# Interface mutations in a minibinder against ribosomal protein S8

The target was ribosomal protein S8 from saccharomyceta, a component of the small ribosomal subunit. Its binding site spanned helices, strands and loops, and mixed hydrophobic side chains with charged ones.

Target sequence: MSLVNLGHFCSHLQNASRSRLSITSIMPSKLHLGIALALQDQGFISSVTRGDTAGPDAEETPTTRENIARRRLWLSLKYHDNEPVLSGMKLVSKPTKRVHMGVRGLENLAAGKQHDFVQSLGAGEIMLLSTDRGVILEARQAIEMRIGGLLLCRVR

Starting 63-residue binder: MSEEERRRREAELFTREFPKYMFRLAREEEAEEAANPEDSFEVFVERMMRKAHAFARSVARAV

Here is the predicted structure of the unmutated complex.
């Protein structure tokens, strides 16, 4: 797991949304795919598609040894009333300091309470976390499933 | 049932079932990675996107 690369991912998506891009690409990785699917599930982006450095695939294209270095994930950004749906994205866990949180802490954050120096979740804000199996959950999903994990990022 | 109600029910079902599906998928991927340790991350991405698409279609059929 690369929190440095996740930090770049967060900055990239925030910058892309602020620049009003319709689509943007990210480097494919297990972590980045999990976060992208969670963002789609939570409504911050409209789609995740496979493609290459030139753009999304026009046709389904298998991955080969010849093309693997050029493969990218393409995210479709959302806008409502000419404003980005994804307005901010910030790491919680950093390479130098990882923040793990159990269900009780997540419940506090969702209820408007600070926990372990992590600020509560604002209106429309989500927290994404990684479970011990590498599944990416939003905090409220994690509470319902009674699973804690490593806090990755906040998205608003 | 109206189209709006169908879309709402589909979205509700997807959001409820997606985390459960992702955990099942994670277990399947652990076995796949153990059996094929030389697979690249891009092979993993292709497989995961295919399964996620199939899951979305199965939710649409269930509504």
């Amino acid at each position: 797991m690369s929190l440095v690369n996740l930090g770049h991912f967060c900055s990239h998506l925030q910058n892309a949304s602020r620049s009003r891009l319709s689509i943007t690409s990210i480097m494919p990785s297990k972590l980045h795919l999990g976060i992208a699917l969670a963002l789609q599930d939570q409504g911050f982006i409209s789609s995740v598609t496979r493609g290459d450095t030139a753009g999304p695939d026009a046709e389904e294209t298998p991955t080969t040894r010849e093309n693997i270095a050029r493969r990218r994930l393409w995210l479709s950004l959302k806008y409502h009333d000419n404003e980005p749906v994804l307005s901010g994205m910030k790491l919680v866990s950093k390479p130098t300091k990882r923040v793990h949180m159990g269900v009780r802490g997540l419940e506090n954050l969702a209820a408007g309470k600070q926990h372990d120096f992590v600020q509560s979740l604002g209106a429309g804000e989500i927290m994404l976390l990684s479970t011990d199996r590498g599944v990416i959950l939003e905090a409220r999903q994690a509470i319902e499933m009674r699973i804690g994990g490593l806090l990755l990022c906040r998205v608003r | 049932m109206s189209e709006e109600e169908r879309r709402r029910r589909e979205a509700e079902l997807f959001t409820r079932e997606f985390p459960k599906y992702m955990f099942r998928l994670a277990r399947e991927e652990e076995a796949e990675e153990a059996a094929n340790p030389e697979d690249s991350f891009e092979v993993f991405v292709e497989r995961m996107m295919r399964k996620a698409h199939a899951f979305a279609r199965s939710v649409a059929r269930a509504v």

All structures and binding effects described here were computed, and none was measured. Each variant was built from and compared with the working design, the best binder up to that point.

## 1. Phenylalanine 18 to methionine

Phe18, in the binder's first helix, lay against target Leu37 and Asp41. There was reason to expect far weaker binding with methionine. No reliable pose emerged, suggesting that a flexible chain could not replace the ring's broad packing surface.

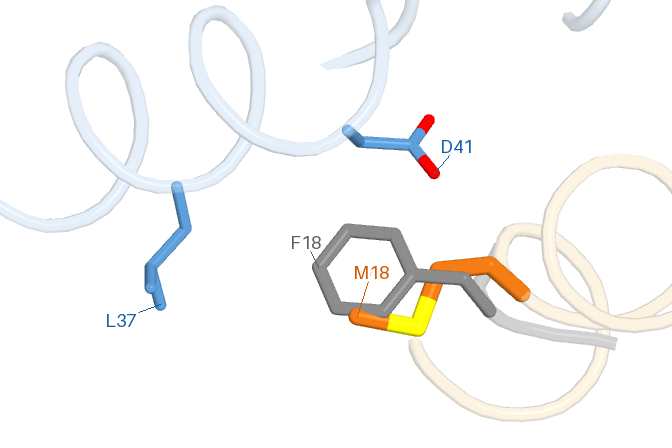
Phenylalanine 18 (gray) to methionine (orange), with target Leu37 and Asp41 (blue). In every panel, a dashed line is a polar contact in that particular model; the discussion ignores those that don't recur across predictions.

## 2. Glutamate 30 to alanine

Glu30, in the first helix, formed a salt bridge with target Arg133. The binding prediction for alanine was essentially unchanged, and the working design stayed. The bridge disappeared, as did binder Met49's contact with target Leu33, so both apparently contributed little.

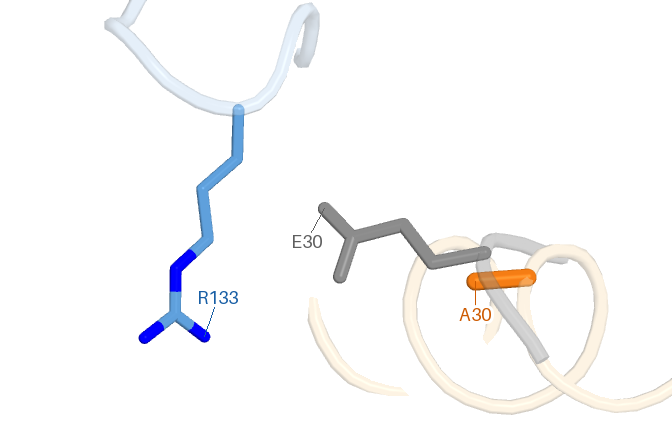
Glutamate 30 to alanine, with target Arg133.

## 3. Alanine 26 to glutamine and methionine 49 to histidine

Binder Ala26 grazed target Arg133 and Val135, while Met49, in the second helix, rested on target Leu33, Val48, Thr49 and Arg50. With both mutations, the predicted grip was far worse. The binder could not be placed confidently. Polar histidine may have suited the partly hydrophobic patch poorly, but neither mutation was isolated.

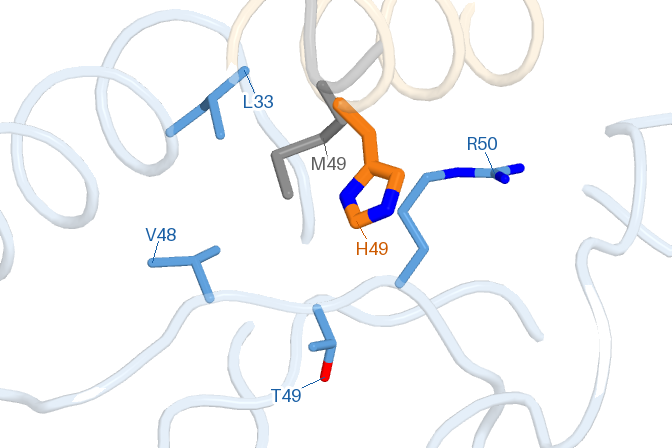
Methionine 49 to histidine, overlaid on the earlier pose, with target Leu33, Val48, Thr49 and Arg50.

## 4. Glutamate 30 to tyrosine

Tyrosine replaced the glutamate paired with target Arg133. Binding was expected to be far weaker, and no dependable pose was found. Since alanine was tolerated here, the ring's bulk was a likelier cause than the lost charge.

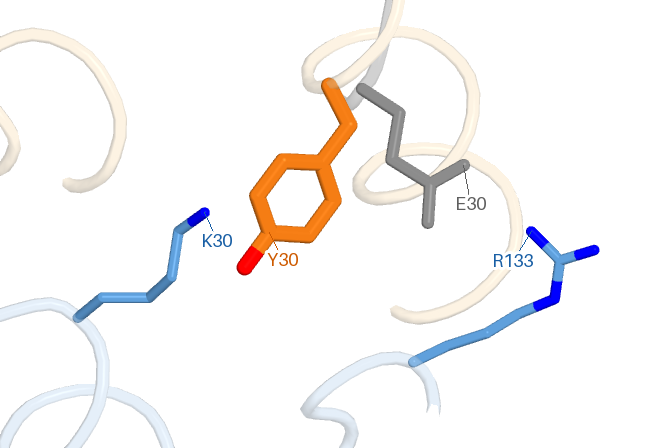
Glutamate 30 to tyrosine, overlaid on the earlier pose, with target Lys30 and Arg133.

## 5. Phenylalanine 44 to lysine and glutamate 46 to phenylalanine

In the binder's second helix, Phe44 contacted target Lys30, and Glu46 contacted target Arg50. The prediction for the pair was greatly weakened binding, with an uncertain pose. Adding a positive charge and removing a negative one near basic residues could each have hurt.

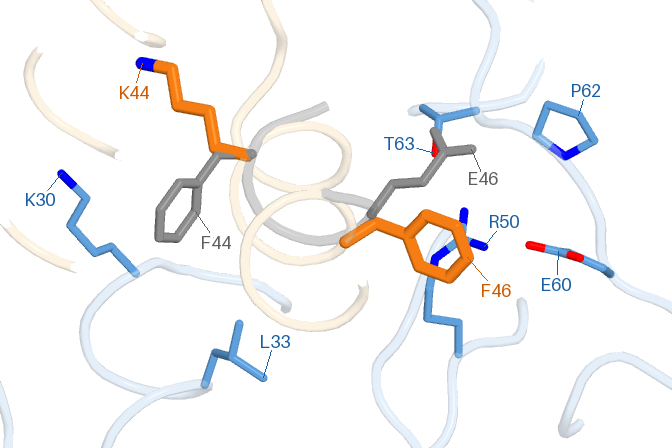
Phenylalanine 44 to lysine and glutamate 46 to phenylalanine, overlaid on the earlier pose, with target Lys30 and Arg50.

## 6. Phenylalanine 18 to alanine

This mutation removed the ring lying on target Leu37 and Asp41. The modelled binder held far less well and lacked a reliable pose. As with methionine, the result pointed to a need for the aromatic surface.

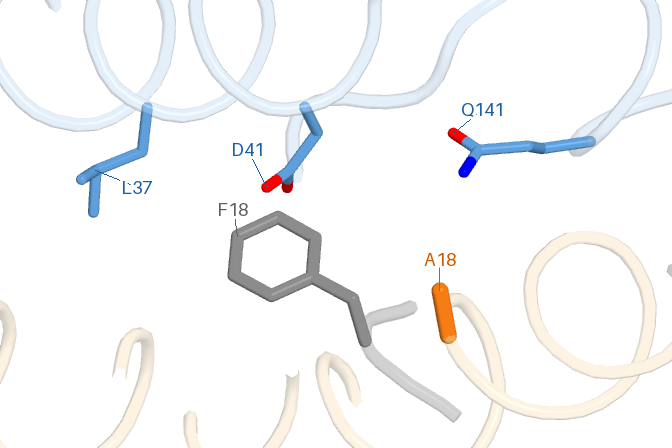
Phenylalanine 18 to alanine, with target Leu37, Asp41 and Gln141.

## 7. Methionine 22 to lysine

Met22, in the first helix, lightly touched target Leu37 and Val135. There was reason to expect weaker binding with lysine. The pose was unresolved, perhaps because a charge is costly to bury beside hydrophobic residues.

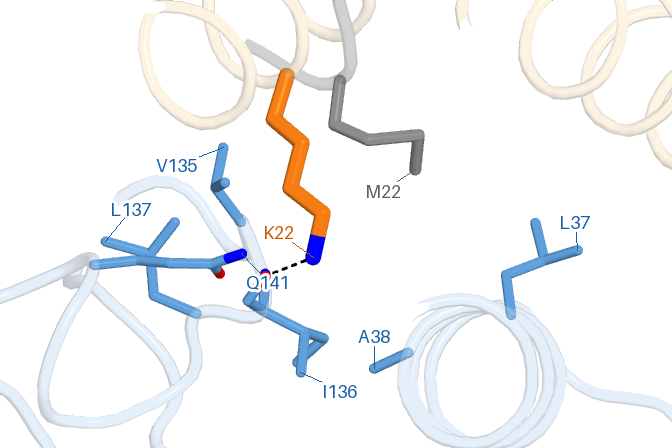
Methionine 22 to lysine, with target Leu37 and Val135.

## 8. Glutamate 46 to tyrosine

Binder Glu46, which lay against target Arg50, was now mutated alone. The computed outcome was much weaker binding, without a trustworthy pose. An acid probably suited this basic neighborhood better than a large neutral ring.

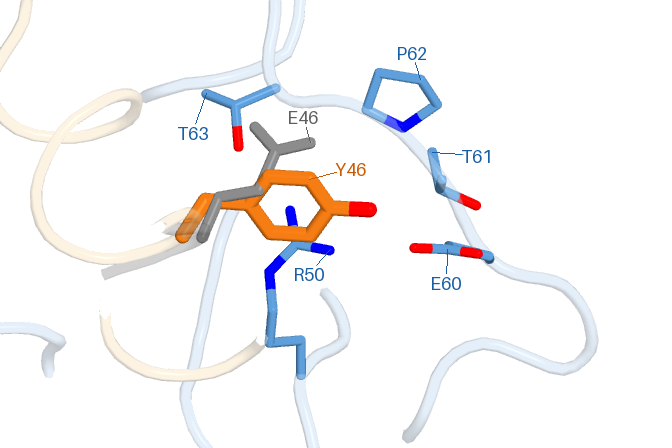
Glutamate 46 to tyrosine, overlaid on the earlier pose, with target Arg50 and Thr63.

## 9. Phenylalanine 14 to tyrosine and methionine 49 to tryptophan

Phe14, in the first helix, brushed target Asp41, and binder Met49 covered target Leu33 and the strand from Val48 to Arg50. With both mutations, the predicted grip was worse. No clear pose emerged. Tryptophan may have crowded the strand, although the tyrosine's effect could not be separated.

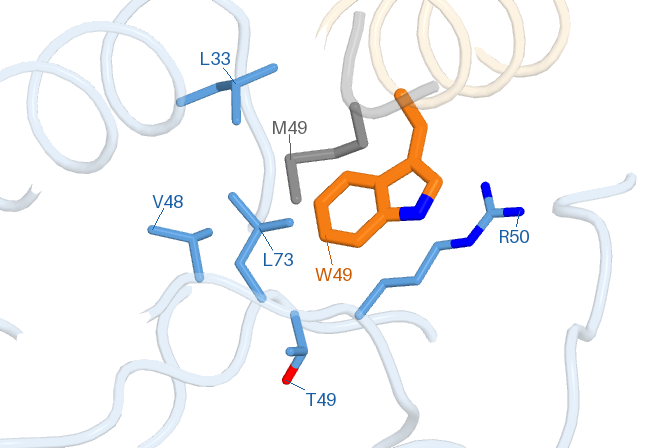
Methionine 49 to tryptophan, with target Leu33, Val48, Thr49 and Arg50.

## 10. Methionine 22 to valine

Valine replaced the methionine that just reached target Leu37 and Val135. Binding was expected to weaken, and the binder's placement was uncertain. Hydrophobicity alone seemed insufficient, as valine is shorter and less favorable in a helix.

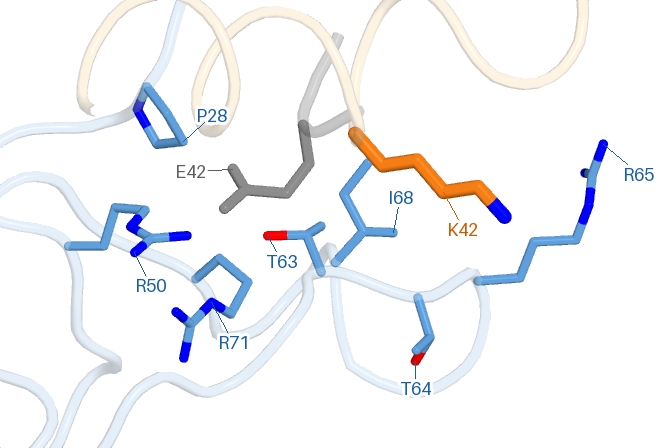
Methionine 22 to valine, with target Leu37, Val135 and Leu137.

## 11. Glutamate 42 to lysine

Glu42, in the second helix, formed salt bridges with target Arg50 and Arg71, hydrogen-bonded to Thr63, and lay against Thr63 and Ile68. The prediction for lysine was weakened binding. No reliable pose remained, plausibly because the arginines repelled the reversed charge.

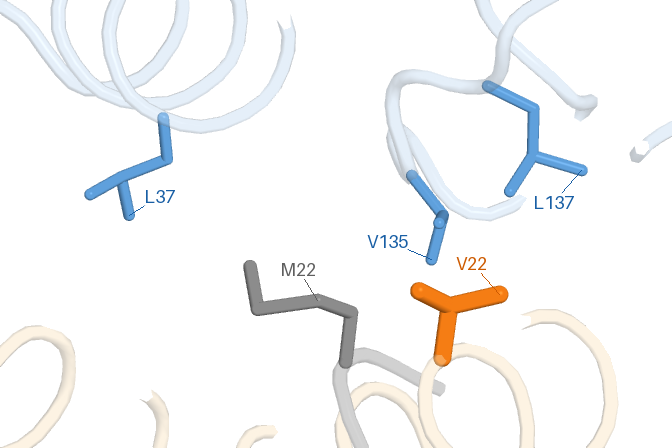
Glutamate 42 to lysine, with target Arg50, Thr63, Ile68 and Arg71.

## 12. Phenylalanine 44 to glutamine

Binder Phe44 rested on target Lys30. With glutamine, the binder was predicted to grip better, and this variant became the working design. Gln44 only grazed that lysine, but binder Val45 gained contact with target Ser29, and binder Met48 shifted from target Leu33 to Lys30. Removing the ring may have let the helix settle more favorably.

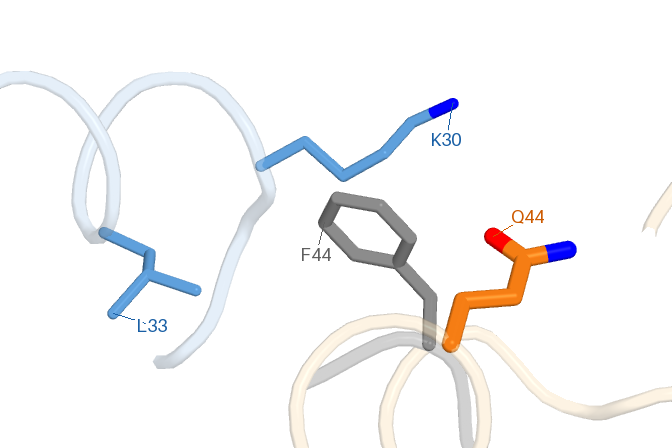
Phenylalanine 44 to glutamine, with target Lys30 and Leu33.

## 13. Phenylalanine 23 to asparagine and glutamate 30 to threonine

Phe23, in the first helix, sat among target Thr131, Arg133, Val135, Leu137, Met145 and Ile147, while binder Glu30 now only brushed Arg133. There was reason to expect far weaker binding from the pair. The pose was unresolved. A small polar residue in that largely hydrophobic patch was the likelier cause, though neither mutation was tested alone.

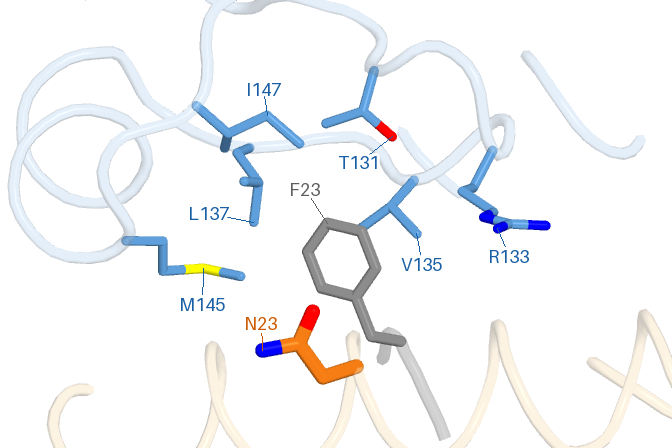
Phenylalanine 23 to asparagine, with target Val135, Leu137, Met145 and Ile147.

## 14. Phenylalanine 41 to glutamate

Phe41, in the second helix, leaned on target Pro28. The computed outcome for glutamate was improved binding, and the mutation was carried forward. Glu41 contacted target Ser29 and hydrogen-bonded to the backbone of target Lys30, a polar anchor that phenylalanine could not offer and that probably explained the gain.

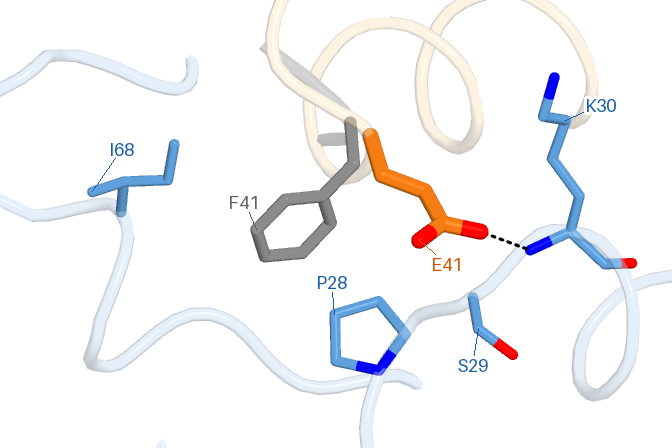
Phenylalanine 41 to glutamate, with target Pro28, Ser29 and Lys30.

## 15. Phenylalanine 23 to methionine

Binder Phe23 now contacted target Arg133, Val135, Leu137, Met145 and Ile147. With methionine, the predicted grip was about the same, and phenylalanine was retained. Met23 kept only the contacts with target Val135 and Met145, which apparently supplied enough hydrophobic packing.

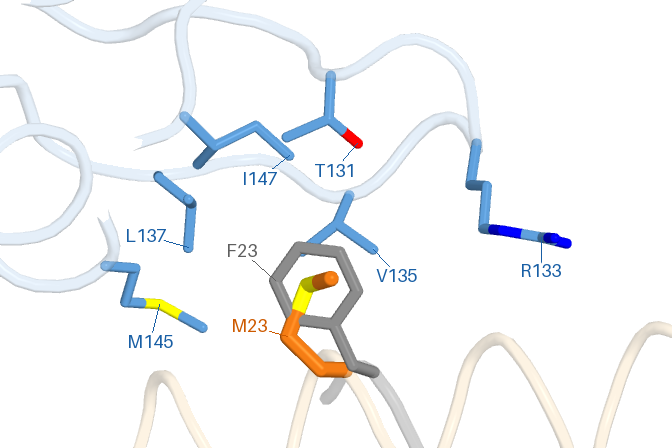
Phenylalanine 23 to methionine, with target Val135, Leu137, Met145 and Ile147.

## 16. Phenylalanine 23 to tryptophan

Tryptophan replaced phenylalanine in the same hydrophobic patch. Binding was expected to be weaker. Trp23 reached target Thr131 but lost Leu137, suggesting that the larger ring sat less snugly.

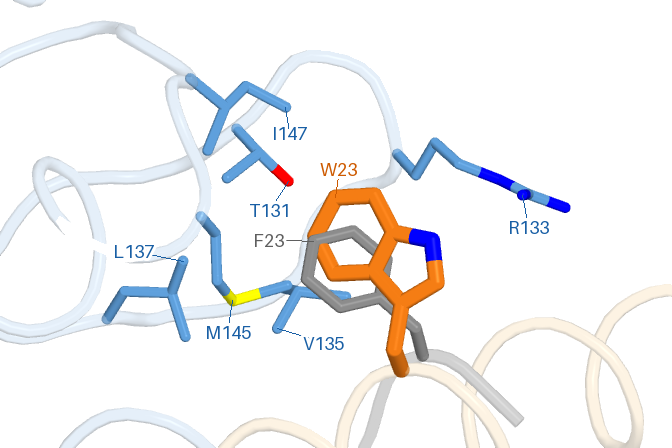
Phenylalanine 23 to tryptophan, with target Thr131, Val135, Leu137 and Met145.

## 17. Glutamate 42 to valine

In the working design, Glu42 no longer formed salt bridges and touched only target Ile68. The prediction for valine was improved binding, and it was adopted. Val42 nestled against target Pro28, Ile68 and Arg71. A compact nonpolar group probably fitted better than an unpaired acid, while avoiding lysine's repulsion.

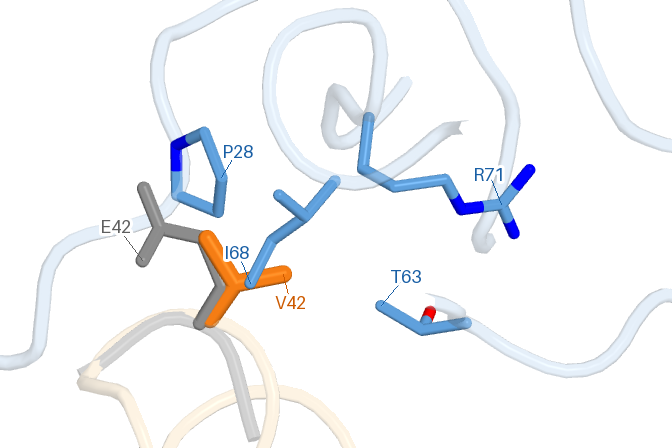
Glutamate 42 to valine, with target Pro28, Ile68 and Arg71.

## 18. Tyrosine 21 to phenylalanine and methionine 49 to leucine

Tyr21, in the first helix, had no persistent target contact, while binder Met49 touched target Leu33, Val48, Thr49, Arg50 and Leu73. With both mutations, the predicted grip was far better, and both entered the working design.

Phe21 also made no lasting contact, and Leu49 kept target Leu33, Val48 and Thr49. Elsewhere, binder Thr15 gained packing and a hydrogen bond to the backbone of target Asp41, binder Phe18 reached target Ala38, and binder Phe23 lost target Thr131. Leucine's compact shape may have helped both helices seat, but credit could not be divided between the mutations.

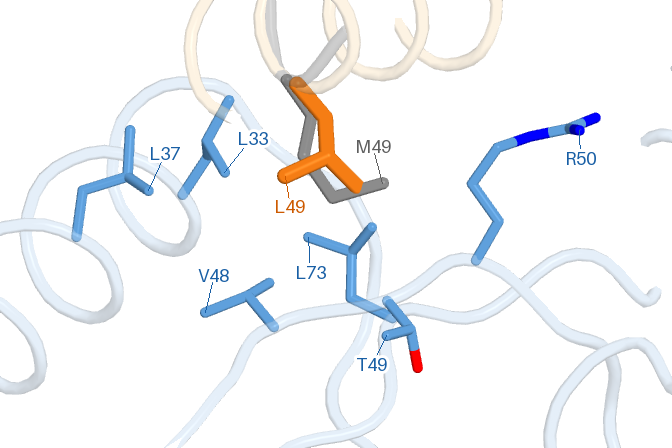
Methionine 49 to leucine, with target Leu33, Val48 and Thr49.

## 19. Arginine 7 to glutamate and phenylalanine 23 to methionine

Arg7, in the first helix, had no stable target contact, and binder Phe23 lay on target Val135, Leu137, Met145 and Ile147. Binding was expected to be neither stronger nor weaker, and neither mutation was kept. Glu7 found no steady partner, while Met23 again seemed to manage with target Val135 and Met145.

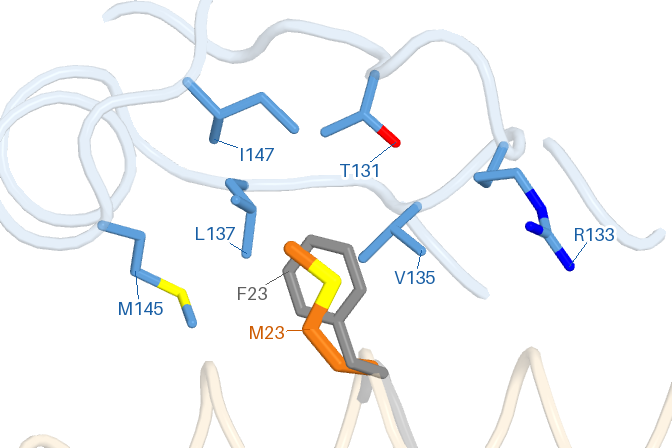
Phenylalanine 23 to methionine, with target Val135, Leu137, Met145 and Ile147.

## Final design and target preferences

Variant 18 was the best overall, with far stronger predicted binding than the starting design. It carried tyrosine 21 to phenylalanine, phenylalanine 41 to glutamate, glutamate 42 to valine, phenylalanine 44 to glutamine and methionine 49 to leucine.

Final sequence: MSEEERRRREAELFTREFPKFMFRLAREEEAEEAANPEDSEVVQVERMLRKAHAFARSVARAV

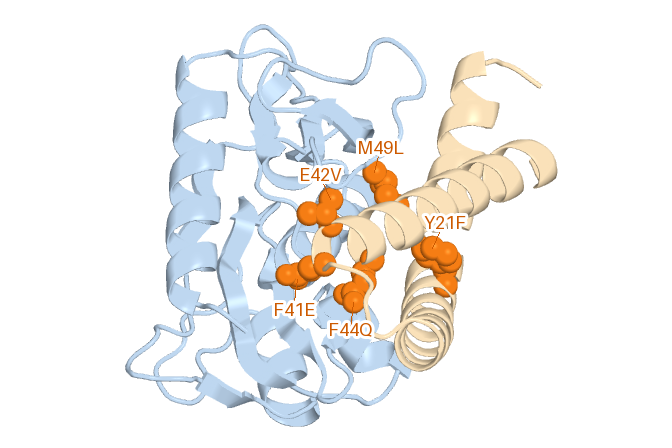
The final complex, with the target pale blue, the binder pale orange and side chains that differ from the start as orange spheres.

On the binder's first helix, the predictions favored hydrophobic side chains of particular shapes: phenylalanine at 18 and methionine at 22 against target Leu37, and phenylalanine or methionine at 23 against target Val135 and Met145. The salt bridge from binder position 30 appeared dispensable.

On the second helix, they favored glutamate at 41 to accept a hydrogen bond from the target backbone, compact valine at 42, and glutamine over phenylalanine at 44. Glutamate was preferred at 46, where it paired with target Arg50 and Arg71 in the final model. Leucine at 49, beside target Leu33 and Val48, was favored in combination with binder Phe21.

The predictions argued against lysine at binder positions 22 and 42, valine at 22, methionine or alanine at 18, tryptophan at 23, and tyrosine at 30 or 46. Histidine and tryptophan at 49 were also disfavored, though only as parts of double mutations.